Student: The target is the polyketide cyclase / dehydrase and lipid transport protein from Mycolicibacterium chlorophenolicum.

Target sequence: MPTVHLQMTSRLSAPDLMSVLTDFSAARPVTWPTIDADHFHVHALGDSWAEVTEGTAAAWERARYEWDTRRGRVTVTTHESKVFGPGGGWIFQLTPQTSGTRVDIELTRNPSIFGRRLLAALLPVVARRSLRRSFAVALQAQ

Starting minibinder: ERNLFKEYFGDELYEFSKNEMKLMIKFNGEKGKEEIMGIYEFFKQLTDDEEMLEAFLSLFEEVAS

Computed backbone of the complex, before any changes:
């Protein structure tokens, strides 16, 4: 499966970043421009996990969020997607620093055989600059 | 005529991506086109780089025409 890793620093504390990542209220589609309100549905929510459908009409997915506030880790596993196969997702690792929080992000997608090759070839070029900027807005990176 | 994809990604990625898109459409038909557009929408969610997004769409339009 195509995978990309990037890192950034946020001015927010690790607990505040965890709150941003794990906020499944009606504010979520407002905070994340990739999520339309018409394609946002919380199926189940626990103390440290959630099952949600989120995205757009063209690119929604159903995923399981699991987080560990003590470790500063959020794992998002794709169960179903409009476009991609199951098994991909996101991993966020938050590491407190003297003046903010280091955010390590791993993104994995599971396309069809041909889509896998296309995505794997283009994602590093797209992510090199632009993925970092897009996440900087949501995570308030420095 | 300008080739926006070649300008942004280079000749090697252009030829590779063109061939992959052609194969996706050939073997999967409309589902192949939907997957290409899904990759576009995924990139659009990750970036505000309009030059990159236009380059991607220009190649898809070339292949799907």
């Amino acid at each position: 499966m195509p995978t990309v890793h990037l890192q950034m620093t946020s001015r927010l504390s690790a607990p505040d970043l965890m709150s941003v990542l794990t906020d499944f209220s009606a504010a979520r589609p407002v905070t994340w421009p990739t999520i339309d309100a018409d394609h946002f549905h919380v199926h189940a929510l626990g103390d440290s996990w959630a099952e949600v459908t989120e995205g757009t009409a063209a690119a929604w997915e159903r995923a399981r969020y699991e987080w560990d506030t003590r470790r500063g880790r959020v794992t998002v596993t794709t169960h179903e997607s409009k476009v991609f196969g199951p098994g991909g997702g996101w991993i966020f690792q938050l590491t407190p620093q003297t003046s903010g929080t280091r955010v390590d992000i791993e993104l994995t997608r599971n396309p069809s055989i041909f889509g896998r090759r296309l995505l794997a070839a283009l994602l590093p070029v797209v992510a090199r600059r632009s993925l970092r900027r897009s996440f900087a807005v949501a995570l308030q990176a420095q | 005529e300008r080739n926006l994809f070649k300008e942004y990604f280079g000749d090697e990625l252009y030829e590779f991506s063109k061939n992959e898109m052609k194969l996706m459409i050939k073997f999967n038909g409309e589902k192949g086109k939907e997957e290409i557009m899904g990759i576009y929408e995924f990139f659009k969610q990750l970036t505000d780089d309009e030059e990159m997004l236009e380059a991607f769409l220009s190649l898809f339009e070339e292949v799907a025409s």

Tutor: Every structure and every effect on binding discussed here is computed rather than measured.

Student: What does the first trial, E41D+M52K, do to the binder?

Tutor: It ranks lower than the start. Binder E41 in helix 3 originally rests on target A58, and M52 in helix 4 on target V126. The variant has no reliable pose, so I can only infer that a shorter acid, or a charge beside valine, fits poorly.

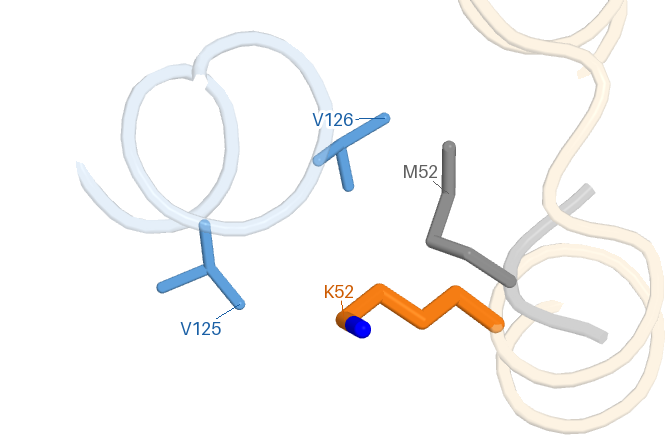
M52K near target V125 and V126, with the old side chain gray, the new one orange and target residues blue. The close-ups each come from a single predicted structure, whose polar contacts are dashed; the discussion ignores those that don't recur across predictions.

Student: And F27E+Q45S?

Tutor: The ranking hardly moves, so the start remains the working design. The binder's loop residue F27 lies against target F114, whereas glutamate finds no lasting partner. In helix 3, Q45 leans on target T34, which serine only grazes. Neither original contact seems essential here.

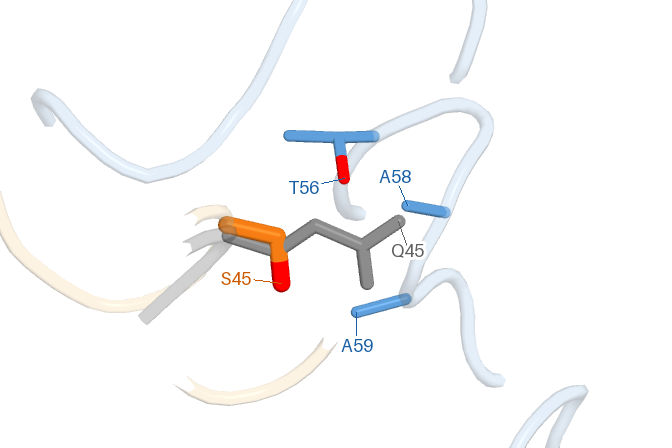
Q45S near target T56, A58 and A59, with the old binder overlaid on the new pose.

Student: How does E20V+E35D fare?

Tutor: It is predicted to bind worse. E20 in helix 2 forms a salt bridge with target R117, and E35 in helix 3 hydrogen-bonds to target S112. Valine cannot pair with a charge and aspartate has less reach, though the new contacts are uncertain.

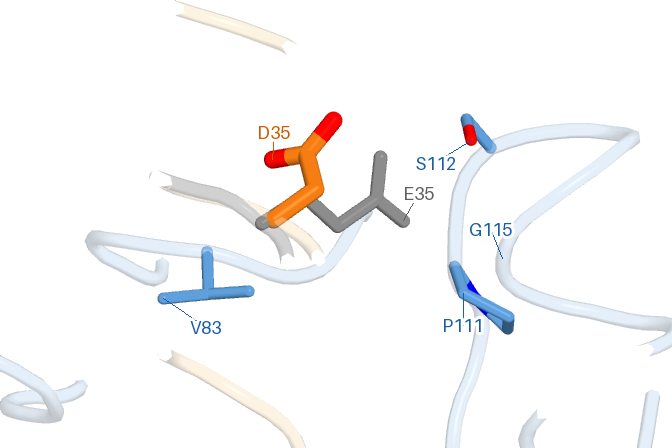
E35D overlaid on the earlier pose, near target V83 and S112.

Student: What about F9R+E35N?

Tutor: That ranks lower, with no dependable placement. F9 in helix 1 covers target L122, V125 and V126, a hydrophobic helical surface that probably suits arginine poorly. The effect of E35N cannot be separated out.

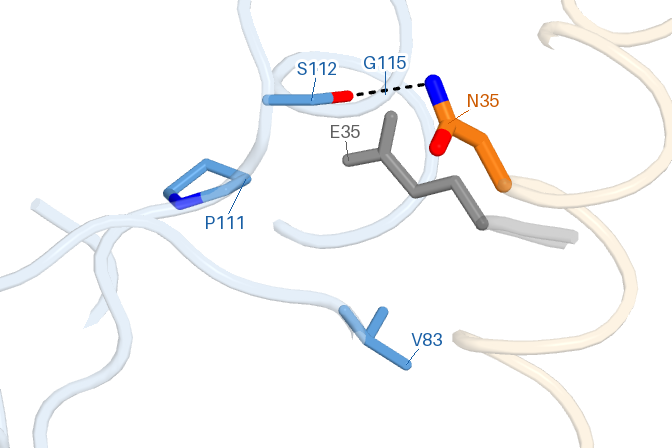
E35N beside target V83, P111 and S112.

Student: And F9Q+E35A, at the same positions?

Tutor: Predicted binding is again worse. Glutamine puts a polar group where the ring meets hydrophobic residues, and alanine cannot make glutamate's hydrogen bonds. With the pose unresolved, either might matter.

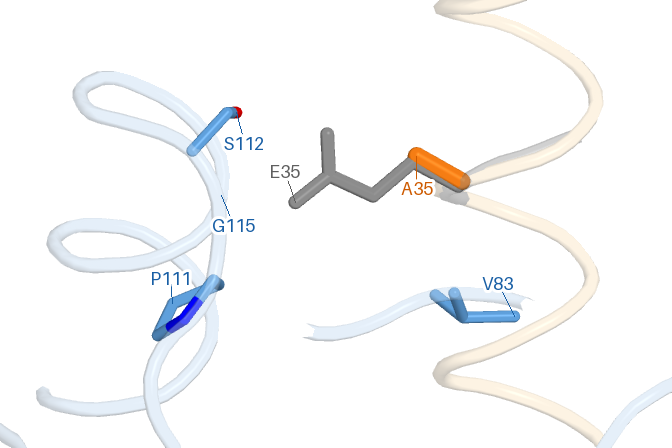
E35A overlaid on the earlier pose, near target V83 and S112.

Student: What happens with L46R+T47L?

Tutor: The design ranks lower. L46, ending helix 3, nestles against target W90, L107 and L131, while the loop residue T47 hydrogen-bonds to target S130. No trustworthy complex emerges, but charging a hydrophobic contact and removing a hydroxyl are both plausible costs.

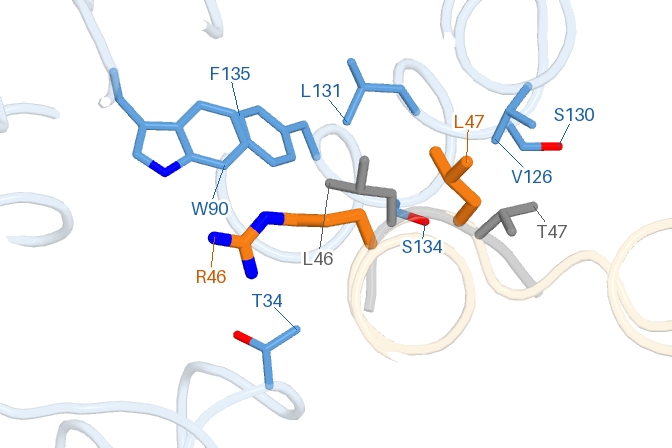
L46R+T47L overlaid on the earlier pose, near target W90, S130 and L131.

Student: How about F9M+M24K?

Tutor: It is expected to bind worse, and its placement is unclear. Methionine keeps position 9 hydrophobic but lacks the broad ring. M24 in helix 2 touches target F114 and G115, which offer lysine no opposite charge.

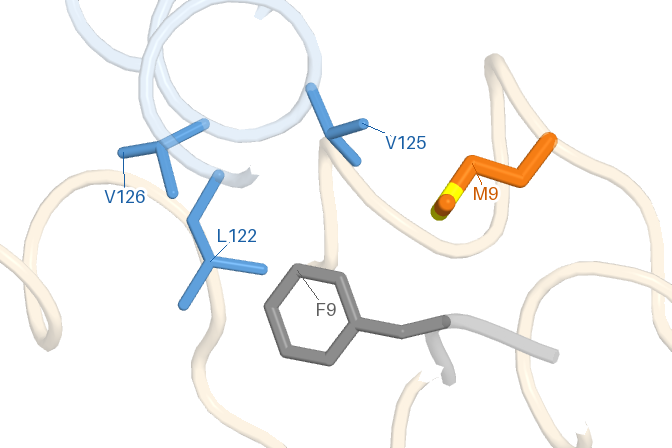
F9M overlaid on the earlier pose, near target L122, V125 and V126.

Student: What does E20V+T47N give?

Tutor: A lower rank. Valine again rules out the salt bridge to target R117, and asparagine, although polar, may not reproduce threonine's bond to target S130. The model is too uncertain to tell.

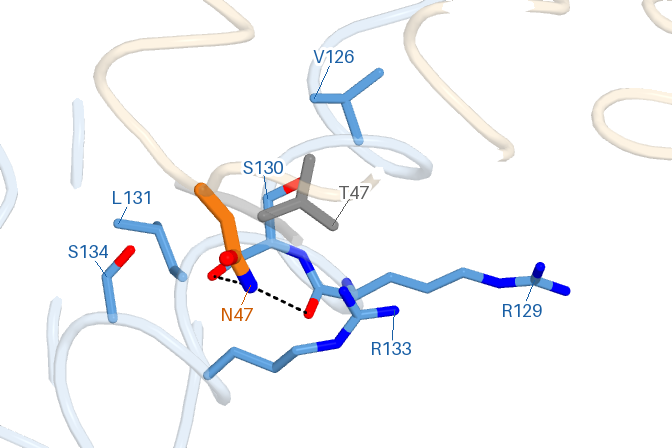
T47N near target S130, R133 and S134.

Student: And F27N+E35S?

Tutor: This ranks about level with the working design and is not kept. N27 loses the ring's contact with target F114. S35 merely brushes that residue and gives up the bonds to target S112. Those bonds therefore look dispensable, which cautions against blaming position 35 for the earlier losses.

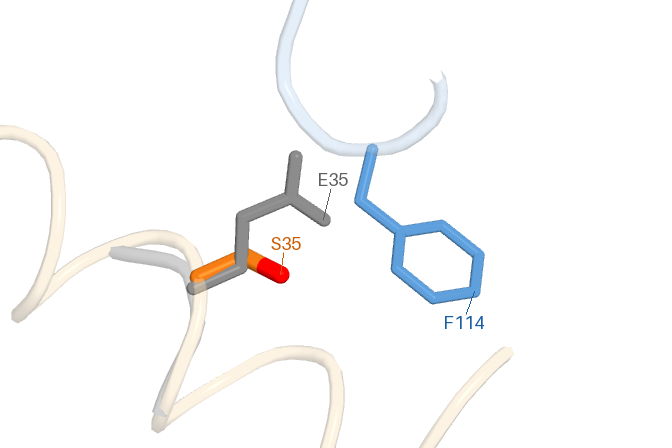
E35S near target F114, with the old binder overlaid on the new pose.

Student: Where does E20T+E41V land?

Tutor: Lower, without a convincing pose. It removes the acids that meet target R117 and A58. Every replacement of E20 so far accompanies a loss, suggesting that its salt bridge matters, although it never changes alone.

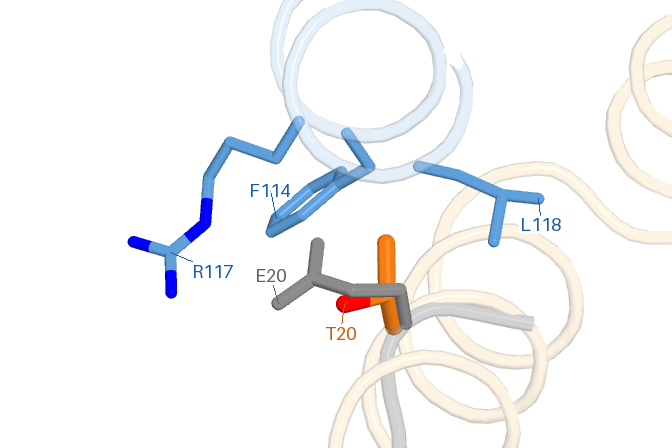
E20T overlaid on the earlier pose, near target F114, R117 and L118.

Student: What about L13W+M21W?

Tutor: The pair is predicted to bind worse. L13 and M21, both in helix 2, meet target L122 and L118 respectively. Two tryptophans may be too bulky against that helix, but there is no reliable structure to confirm it.

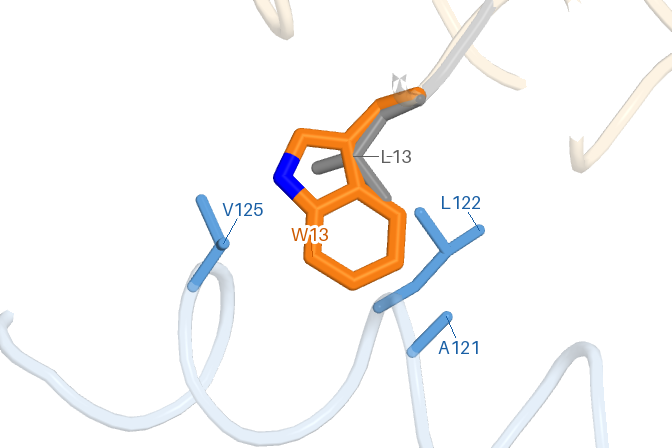
L13W overlaid on the earlier pose, near target A121, L122 and V125.

Student: And T47H+D48W?

Tutor: It ranks lower. The original binder loop makes a hydrogen bond from T47 to target S130 and a salt bridge from D48 to target R133. Large rings may disrupt this polar patch, though where they settle is unknown.

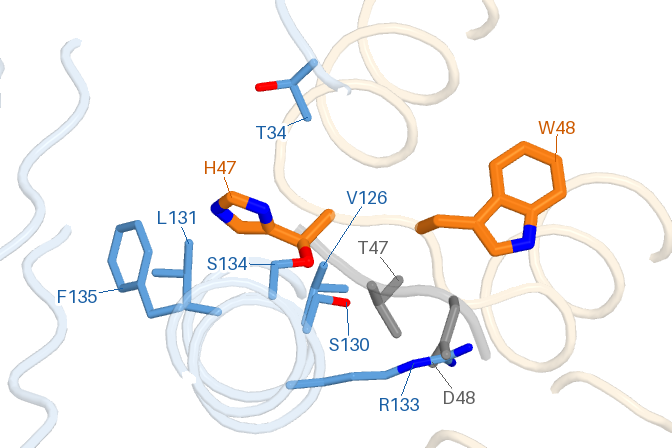
T47H+D48W near target S130, R133 and S134.

Student: What comes of S17V+Q45S?

Tutor: This ranks far higher and becomes the working design. S17 in helix 2 scarcely reaches target L118 and L122, whereas valine packs against both. S45 only skims target T34. Elsewhere, binder Y8 gains a hydrogen bond to target S130 and binder D49 comes to rest against that serine, while binder F42 and F43 shed some packing. Matching two leucines with a hydrophobic side chain is an appealing explanation, but no trial isolates S17V.

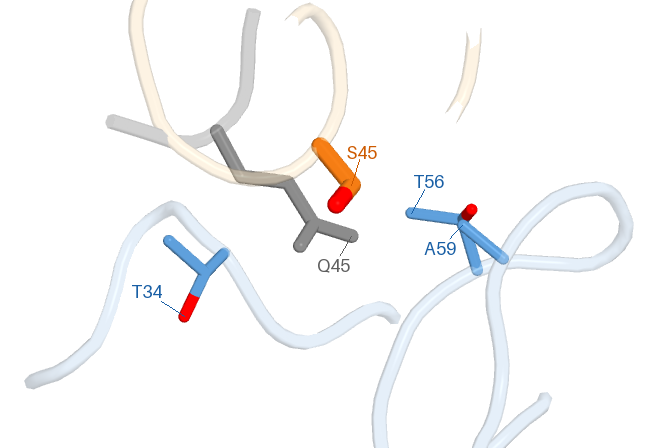
Q45S near target T34, T56 and A59.

Student: From there, what does S45A+M52A do?

Tutor: Predicted binding is far worse, with no credible pose. S45 has only glancing contacts, while M52 covers target V126. Shortening methionine may uncover that hydrophobic spot, though losing the serine hydroxyl could also count.

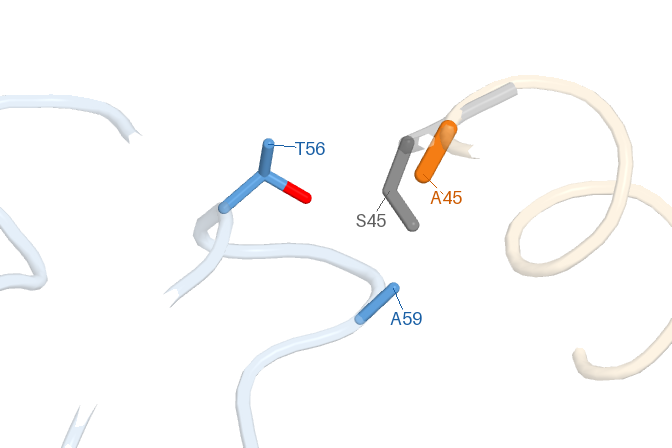
S45A near target T56 and A59.

Student: How does F27Y+N28P compare?

Tutor: It ranks higher, and both mutations are carried forward. These loop positions touch target F114 both before and after, and binder E35 gains a hydrogen bond to the backbone of target S112. Tyrosine preserves an aromatic face and proline may stiffen the loop, but the contacts alone do not clearly explain the gain.

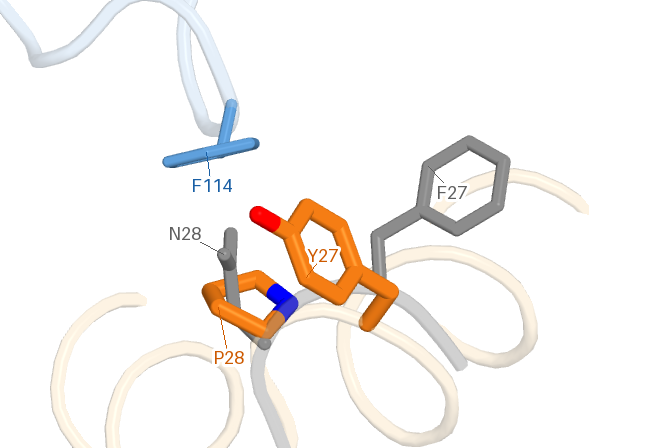
F27Y+N28P beside target F114.

Student: And F9L+F43Y?

Tutor: That ranks far lower than the new working design. F43 in helix 3 sits against target L119, L122 and V126, sharing the latter two with binder F9. The variant cannot be placed with confidence. Leucine may cover less of this surface, and a tyrosine hydroxyl may be costly to bury.

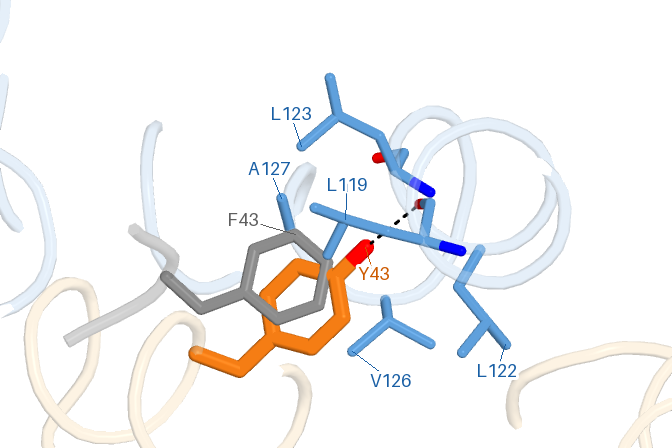
F43Y among target L119, L122, L123 and V126.

Student: What about Y8F+Y27E?

Tutor: It is predicted to bind far worse. In helix 1, F8 still lies against target R129, but the hydrogen bonds to target R129 and S130 disappear. E27 lets go of target F114, and binder F5 and L46 lose contact with target L122 and L131 respectively. Glutamate at 27 is tolerated in F27E+Q45S, which hints at a role for Y8's hydroxyl, but the surrounding design differs, so neither mutation can take the blame alone.

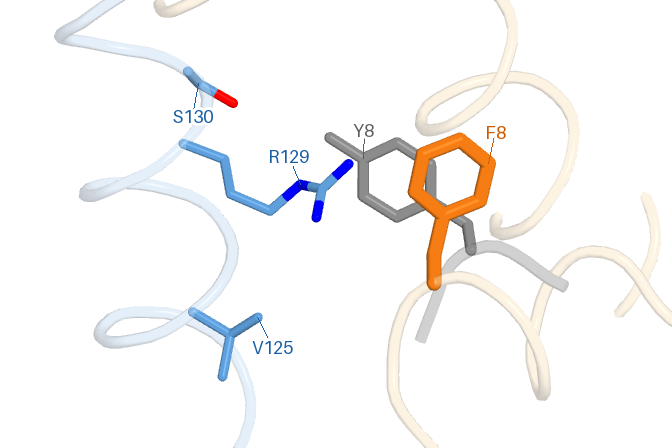
Y8F near target V125, R129 and S130.

Student: Which design is best overall?

Tutor: The one carrying S17V+F27Y+N28P+Q45S, which ranks far higher than the start and has a confidently predicted interface.

Its sequence: ERNLFKEYFGDELYEFVKNEMKLMIKYPGEKGKEEIMGIYEFFKSLTDDEEMLEAFLSLFEEVAS

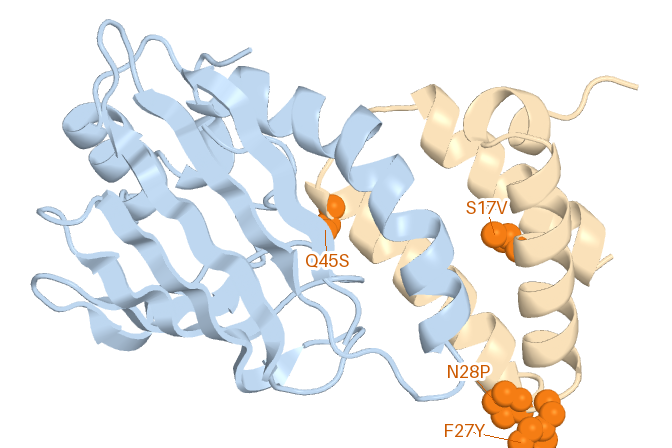
The whole final complex, with the target pale blue, the binder pale orange and side chains that differ from the start as orange spheres.

Student: So what does this target want from a binder?

Tutor: The predictions favor hydrophobic cover for the target's helical L118, L119, L122 and V126. The binder supplies it with phenylalanines at 5, 9, 43 and 56, a compact valine at 17, and L13, M21, M24, I39 and M52. Binder L46 extends that cover to target W90 and L131.

Around this core, they favor an acid at 20 for target R117, tyrosine and proline at 27 and 28 against target F114, and hydrogen bonds from Y8, T47 and D49 to target S130. In the best design, D49 also takes over from D48 in pairing with target R133. Binder positions 35 and 45 can accept serine, at least in the pairs tried.

Because the mutations come in pairs, single-position lessons remain inferences. Still, the predictions argue against putting charged or polar groups into the hydrophobic contacts, greatly enlarging or shrinking those side chains, or replacing the polar partners at binder positions 8, 20 and 47.